Designing a minibinder against a gammaproteobacterial toxin

How can a small protein grip a helical surface where acidic and nonpolar side chains lie side by side? Covering nonpolar groups is generally favorable, while taking water away from charges is costly. Here that surface belongs to a toxin from Gammaproteobacteria, or possibly one domain of it.

Target sequence: MLSLNKHPLAEEDLIAIWIYGCETWSANQADHYFELLEAKINSLREFAGRYPLRSQFNPPIRICPHLSHIIIYTIDADTVTIIRVLHKTMNVEQRL

Starting minibinder, 81 residues: QSYEERLKEMEEKNKKLKKEIKTLKKYLKKILAAAKKAKSSGSSSGSKRAAKLARRAAFLKRMLPLIMERYAILELAIKLQ

Co-folded model of the target and the binder:
Amino acid sequence: MLSLNKHPLAEEDLIAIWIYGCETWSANQADHYFELLEAKINSLREFAGRYPLRSQFNPPIRICPHLSHIIIYTIDADTVTIIRVLHKTMNVEQRL
Amino acid sequence: QSYEERLKEMEEKNKKLKKEIKTLKKYLKKILAAAKKAKSSGSSSGSKRAAKLARRAAFLKRMLPLIMERYAILELAIKLQ
């Protein structure tokens, strides 16, 4: 099982997603969505290779889609690094 | 990108961070109160809920100072423009 690390921007993304959910739906629904998102992120410790490396981006990244968001990550040695967690409608290149 | 556009973007981000800090503090307070209530219920489902809410509170407590630091840095950068 790989180590999991999060870039500070990914941590900010996660907080913003949780706040948005609280403001838009409810704290309970935001917690539920966040739990699913966290579980998906943690699953990459075991399944990080499941999503292809996308070399058209600089730096090259992997994208794991989950519900309304995409999890952008890289794999280096024994570590999965979460780079960003973006809404699926966002422009990835602009936010790398 | 023009100087004016960059400054506007910095100011918009700074306003967003300030709002997020306020919201985070509000929900942290609510989560802690809900965890206390769930714990006092004495049921196994109440204890499980309390533990879940405590983990969420711990996450928010860790993240709040990081967001506050970024806000302070950006606020200073805007002032120095």
């Amino acid at each position: 099982m790989l180590s999991l690390n999060k870039h500070p921007l990914a941590e900010e993304d996660l907080i913003a997603i949780w706040i948005y959910g609280c403001e838009t739906w409810s704290a309970n629904q935001a917690d539920h969505y966040f739990e699913l998102l966290e579980a998906k992120i943690n699953s990459l410790r075991e399944f990080a290779g499941r999503y292809p490396l996308r070399s058209q981006f600089n730096p090259p990244i992997r994208i794991c889609p989950h519900l309304s968001h995409i999890i952008i990550y890289t794999i280096d040695a024994d570590t999965v690094t979460i780079i960003r967690v973006l809404h699926k409608t966002m422009n990835v290149e602009q936010r790398l | 990108q023009s100087y004016e556009e960059r400054l506007k973007e910095m100011e918009e981000k700074n306003k967003k961070l300030k709002k997020e800090i306020k919201t985070l503090k509000k929900y942290l307070k609510k989560i802690l109160a809900a965890a206390k209530k769930a714990k006092s219920s004495g049921s196994s489902s109440g204890s499980k809920r309390a533990a879940k809410l405590a983990r969420r509170a711990a996450f928010l407590k860790r993240m709040l100072p990081l967001i506050m630091e970024r806000y302070a840095i950006l606020e200073l950068a805007i002032k120095l423009q």

All structures and outcomes here are computed, so each verdict on binding is a prediction, not a measurement. Each mutant is made from, and compared with, the best design so far, called the template. The first template is the starting minibinder, which has no reliable modelled position on the target. Mutations are always in the binder, and target residues are marked as such.

Problem 1. What does R to Q at position 56, in the binder's second helix, do? Solution. The predicted effect is negative. The mutation removes a positive charge, which might matter against an acidic surface, but neither design docks reliably, so no contacts explain the result.

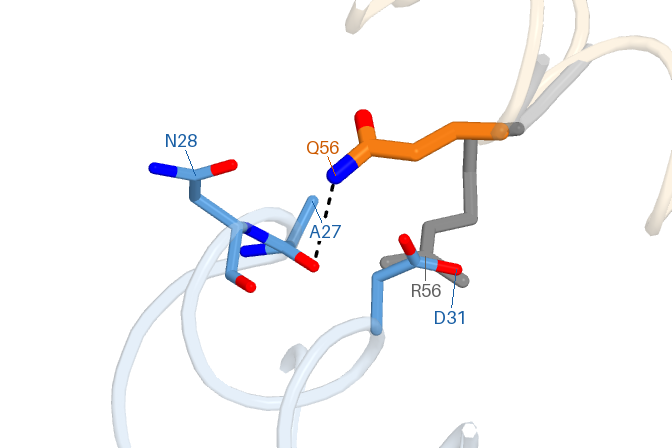
R to Q at position 56 near target A27, N28 and D31, with the old binder laid onto the new pose; close-ups show old side chains gray, new ones orange and target residues blue. Only one of the repeated predictions is pictured each time, with dashes for its possible hydrogen bonds; the discussion ignores those that don't recur across predictions.

Problem 2. How does L to A at position 24, in the first helix, fare? Solution. It is predicted to be tolerated, and the template stays. The small A24 only grazes target I19, and L24 has no dependable contacts for comparison.

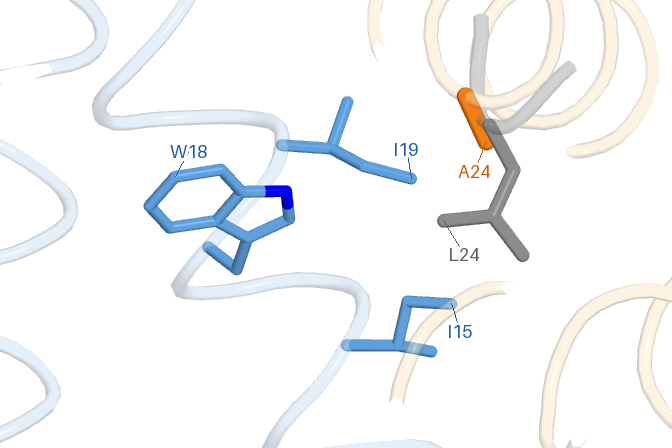
L to A at position 24, with target I15, W18 and I19.

Problem 3. What follows from F to R at position 59, in the second helix? Solution. The mutant greatly outperforms the template in silico and replaces it. Where the F59 design has no settled placement, R59 forms salt bridges with target D31, E35 and E38 and rests against target F34. Arginine probably suits this spot because its charged tip meets the acidic cluster while its long stem covers nonpolar surface.

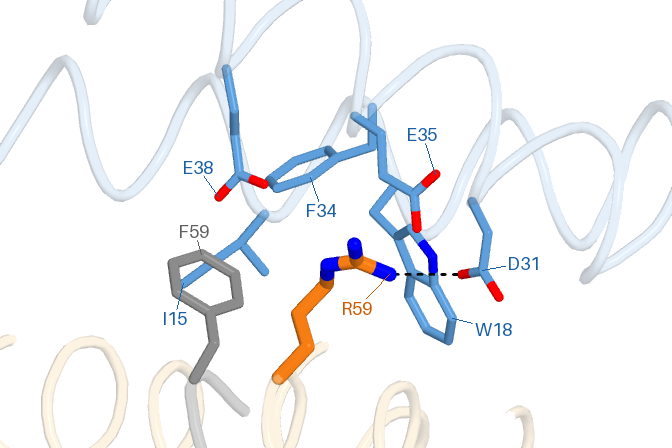
F to R at position 59, with target D31, F34, E35 and E38.

Problem 4. What about E to W at position 20, in the first helix? Solution. It is predicted to impair binding. E20 lies against target I19, and W20 adds target A16, but binder R70 loses its packing against target E12. The bulky ring may disturb the fit elsewhere.

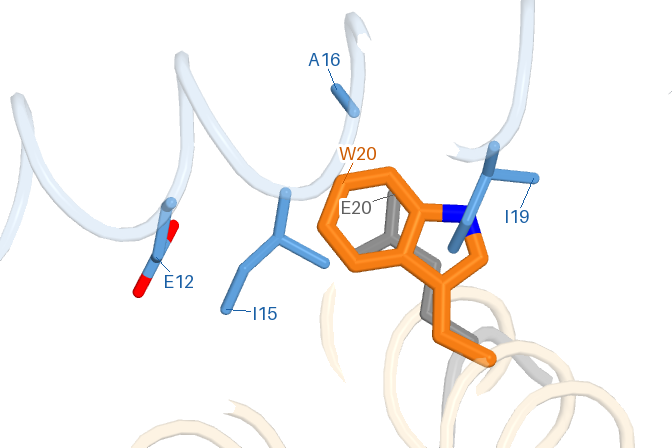
E to W at position 20, with target A16 and I19.

Problem 5. How does R to N at position 56 compare? Solution. The predicted effect is strongly negative. In the template, R56 lies against target W18 and A27, hydrogen-bonds to target N28 and pairs with target D31. With N56, reliable docking disappears, plausibly because asparagine has neither the reach nor the charge.

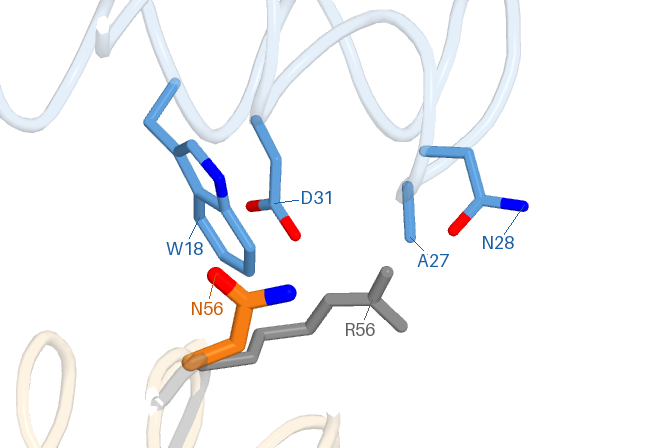
R to N at position 56, overlaid on the earlier pose, with target W18, A27, N28 and D31.

Problem 6. What does M to L at position 63, in the second helix, do? Solution. It is predicted to be very damaging. M63 touches target I15, W18 and F34, whereas L63 keeps only I15. New contacts from binder T23 to target I19 and binder L24 to target I15 do not compensate. Branched leucine apparently cannot reach the aromatic rings as flexible methionine does.

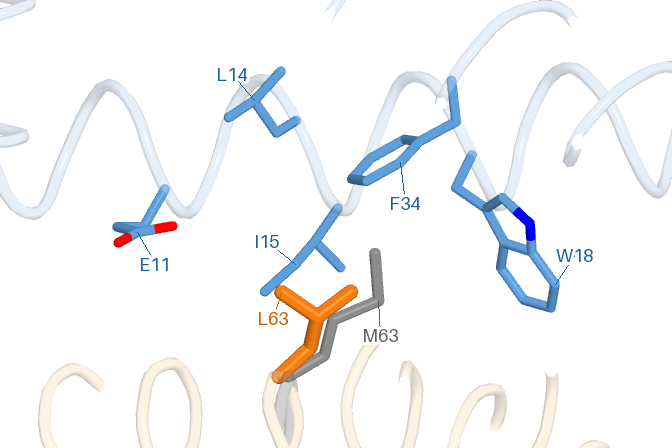
M to L at position 63, with target I15, W18 and F34.

Problem 7. What happens with L to F at position 17, L to M at position 24 and R to Y at position 59 together? Solution. The mutant underperforms badly in silico. In the first helix, F17 keeps the contact with target E12, while M24 trades target W18 and I19 for I15. Y59 touches target I15 and F34 but forfeits arginine's salt bridges, and the binder shifts. Lost charge is a likely contributor, though it is not isolated.

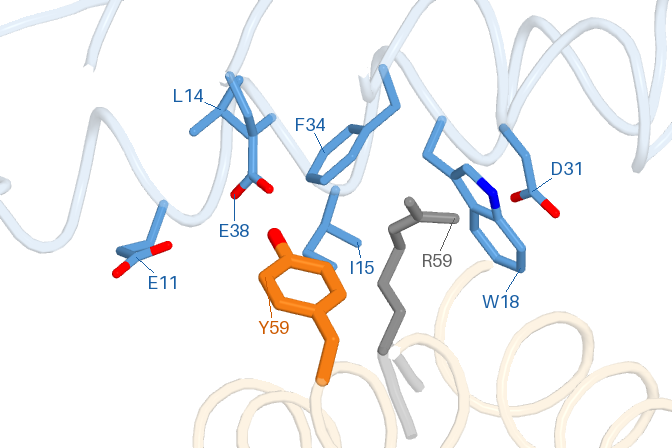
R to Y at position 59, with target I15, D31, F34 and E38.

Problem 8. How does I to E at position 67, in the second helix, fare? Solution. It is predicted to impair binding severely. I67 sits against target I15, and the E67 mutant has no trustworthy placement. A carboxylate probably fits poorly beside that nonpolar residue and near acidic target E12.

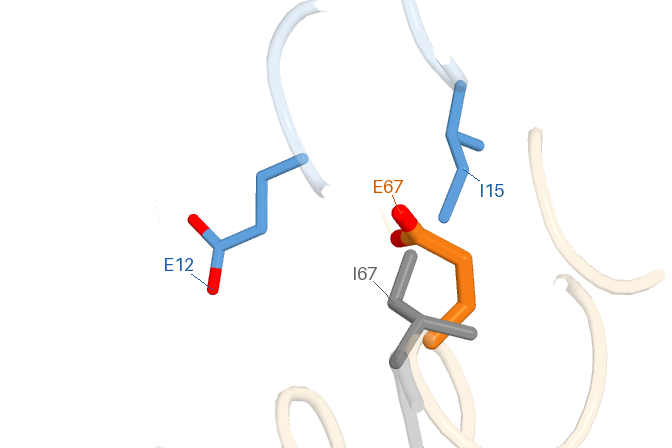
I to E at position 67, with target E12 and I15.

Problem 9. What comes of R to W at position 70, further along that helix? Solution. A large negative effect is predicted. R70 touches target P8 and forms a salt bridge with target E12. W70 touches target P8 and L9 but loses the bridge, and binder E20 now lies close to target E12. An attraction thus seems to give way to a repulsion.

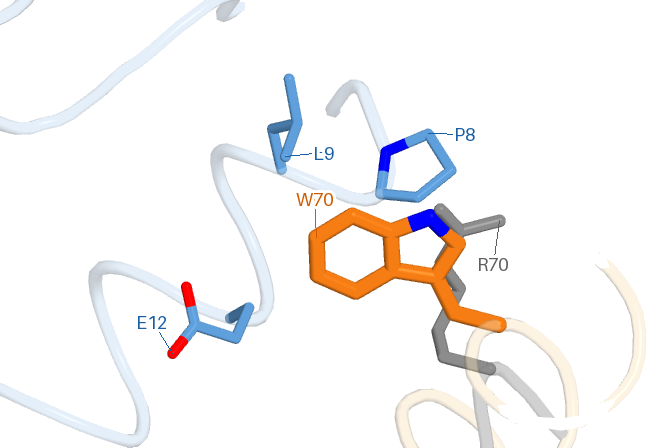
R to W at position 70, with target P8, L9 and E12.

Problem 10. What about M to N at position 63? Solution. This is predicted to be highly damaging. Methionine's fit against target I15, W18 and F34 gives way to uncertain docking. Together with the leucine mutant, this suggests that the position needs length as well as nonpolar character.

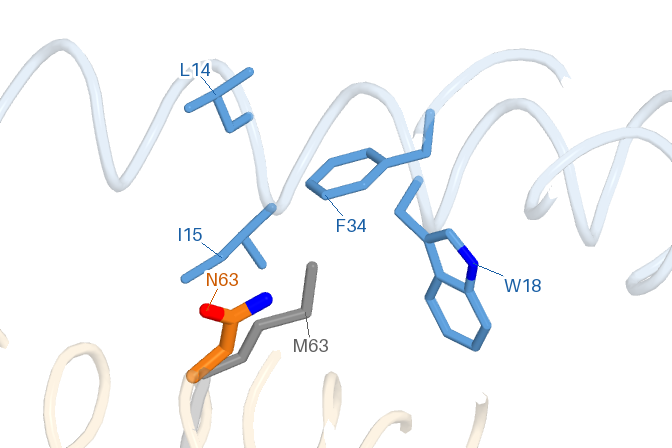
M to N at position 63, overlaid on the earlier pose, with target I15, W18 and F34.

Problem 11. What results from combining K to Y at position 13, R to N at position 59 and M to R at position 63? Solution. The predicted effect is strongly negative. The mutations remove the salt bridge from first-helix K13 to target E12, the bridges of R59 and the nonpolar packing of M63. No reliable pose remains, and the blame cannot be divided.

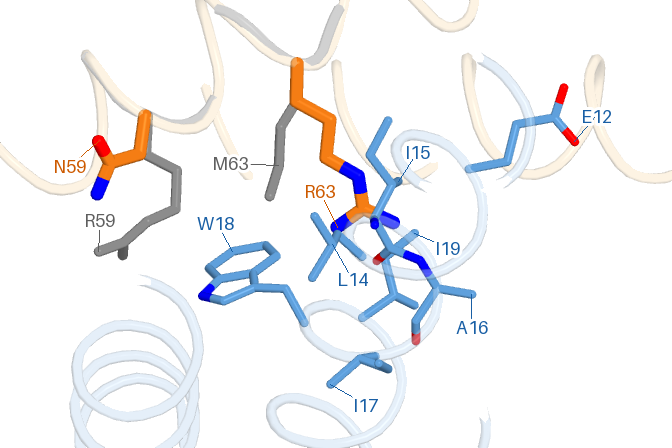
M to R at position 63 and R to N at position 59, overlaid on the earlier pose, with target I15, W18 and I19.

Problem 12. How does L to I at position 66, in the second helix, compare? Solution. It is predicted to be advantageous, and the mutant becomes the template. L66 touches target E11, while I66 also reaches target I15. Moving the branch closer to the backbone seems to fit this nonpolar patch better.

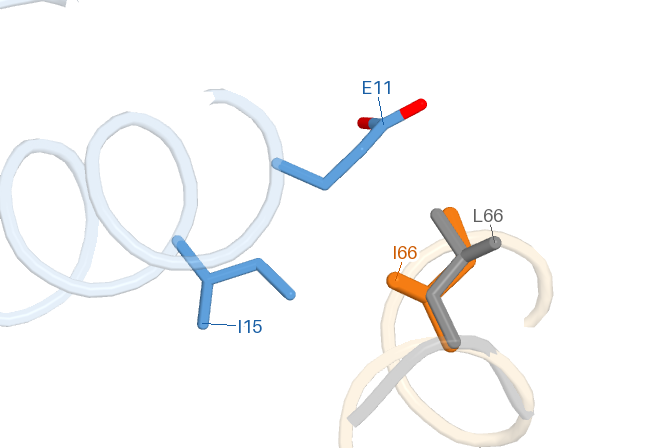
L to I at position 66, with target E11 and I15.

Problem 13. What does Y to F at position 27, in the first helix, do? Solution. The predicted effect is neutral, so Y27 stays. Either ring lies against target W18 and C22, suggesting that the hydroxyl adds little. Binder R59 gains a contact with target W18 without evident benefit.

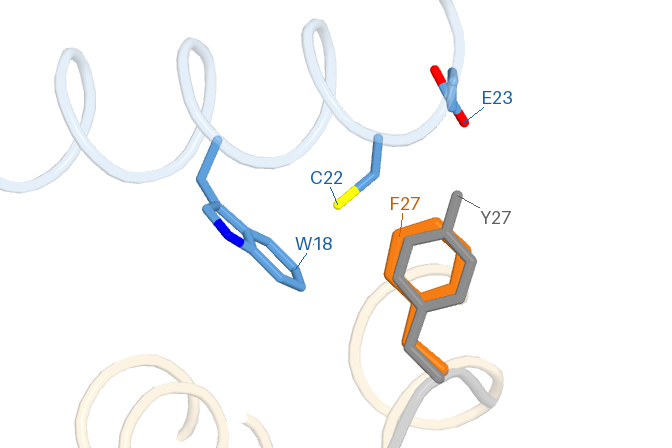
Y to F at position 27, with target W18, C22 and E23.

Problem 14. What follows from I to W at position 67? Solution. In silico, the mutant underperforms by a wide margin. I67 touches only target I15, while W67 also covers target E12, A16 and I19. The binder shifts, gaining contacts with target E23, but its K13 and L17 lose target E12 and its L24 loses target W18. The ring is probably too large for the original arrangement.

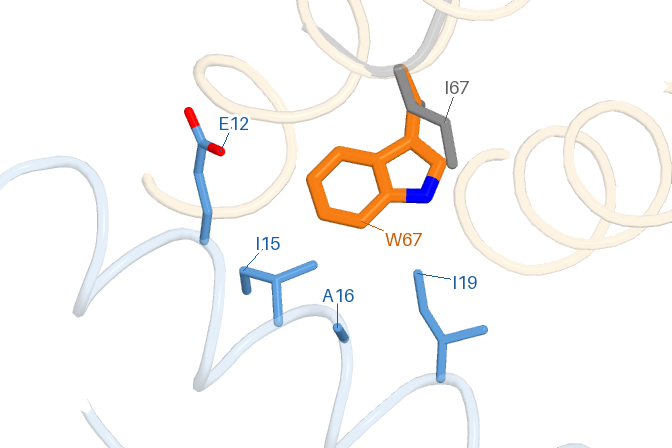
I to W at position 67, old binder overlaid on the new pose, with target E12, I15, A16 and I19.

Problem 15. How do K to H at position 13, R to K at position 55 and L to I at position 60 fare together? Solution. They are predicted to improve binding, and all enter the template. H13 replaces a salt bridge to target E12 with a hydrogen bond. In the second helix, K55 pairs with target E35 where R55 had no steady partner, and I60 keeps leucine's contact with target W18. Binder R59 gains target W18 but loses its bridge to target E38. The new K55 bridge may help, but no single mutation can be credited.

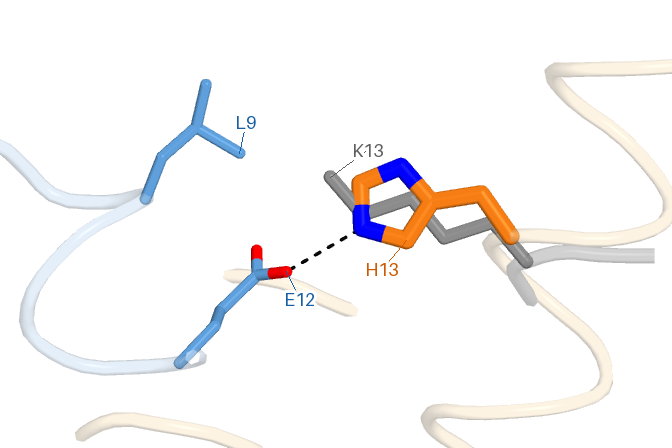
K to H at position 13, with target L9 and E12.

Problem 16. What about R to I at position 56? Solution. It is predicted to impair binding greatly. R56 engages target W18, A27, N28 and D31, whereas I56 finds no lasting partner. The binder moves, and its K55 loses target E35. As glutamine and asparagine also suggest, arginine's length and charge seem to matter here.

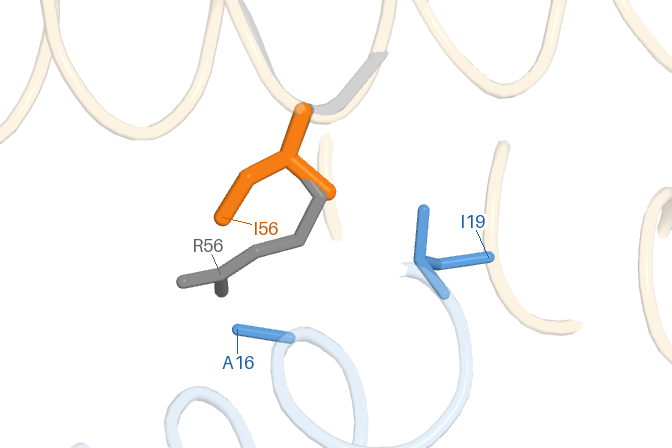
R to I at position 56, old binder overlaid on the new pose, with target A16 and I19.

Problem 17. What comes of K to M at position 16, in the first helix? Solution. It is predicted to be tolerated, leaving the template unchanged. K16 only brushes target A16 and M16 makes no consistent contact, so the position appears peripheral.

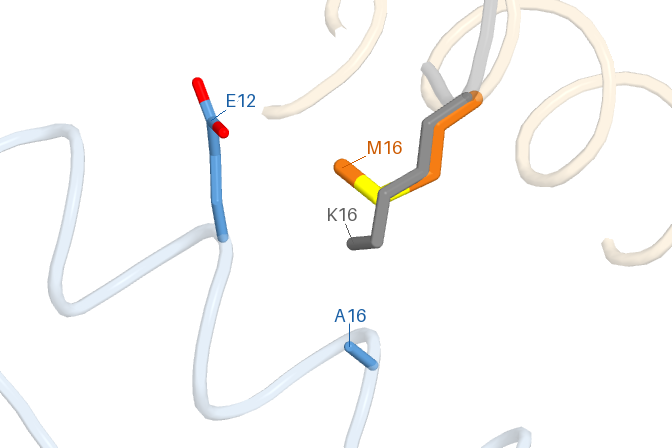
K to M at position 16, with target E12 and A16.

Problem 18. What happens with Y to G at position 27, K to R at position 52 and R to W at position 59? Solution. The combination is predicted to be very damaging. G27 gives up nearly all of tyrosine's contact with target W18 and C22. In the second helix, R52 pairs with target D31 and E35, where K52 merely grazed target N28. W59 hydrogen-bonds to target E11 and covers target L14, I15, W18 and F34, but lacks arginine's salt bridges. The binder shifts, and its H13, L17 and K55 lose their contacts. The gains apparently cannot offset the losses, though no mutation is isolated.

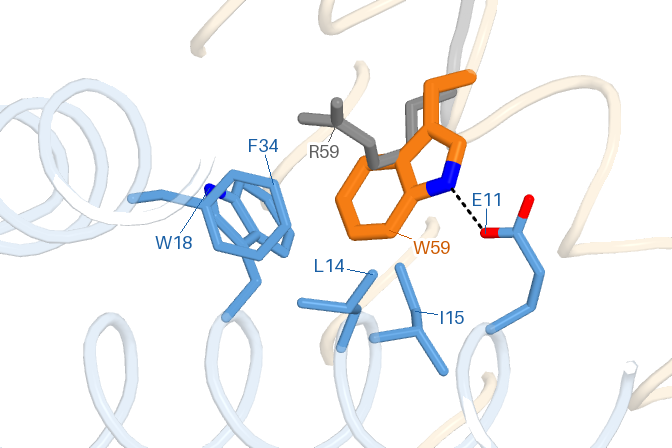
R to W at position 59, old binder overlaid on the new pose, with target E11, L14, I15, W18 and F34.

The best design is mutant 15, which far outperforms the start in silico and has a confidently modelled interface. It carries R59 from mutant 3, I66 from mutant 12, and its own H13, K55 and I60.

Final sequence: QSYEERLKEMEEHNKKLKKEIKTLKKYLKKILAAAKKAKSSGSSSGSKRAAKLAKRAARIKRMLPIIMERYAILELAIKLQ

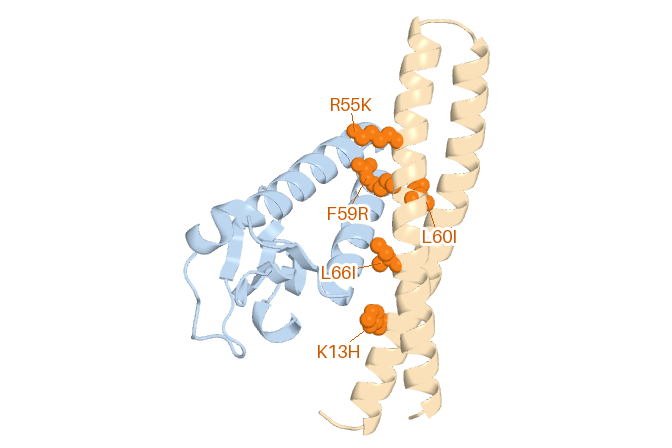
The final complex, with the target pale blue, the binder pale orange and side chains that differ from the start as orange spheres.

For this target, the predictions favor a nonpolar center flanked by positive charge, supplied mainly by the binder's second helix. At one end, they favor arginines at positions 56 and 59 facing target D31 and, for R59, target E35, which binder K55 also meets. At the other end, they favor R70 against target E12. Between these, flexible M63 spans target I15, W18 and F34, with compact isoleucines at position 60 against target W18 and at 66 and 67 against target I15. The first helix supports this face: H13 and L17 meet target E12, while E20, L24 and either Y or F at position 27 cover target W18, I19 and C22.

The predictions argue against removing those arginines, shortening the side chain at position 63, putting an acid at 67, or placing tryptophan at 20 or 67. Added contacts can be a poor trade when they displace the ones that hold the binder in position.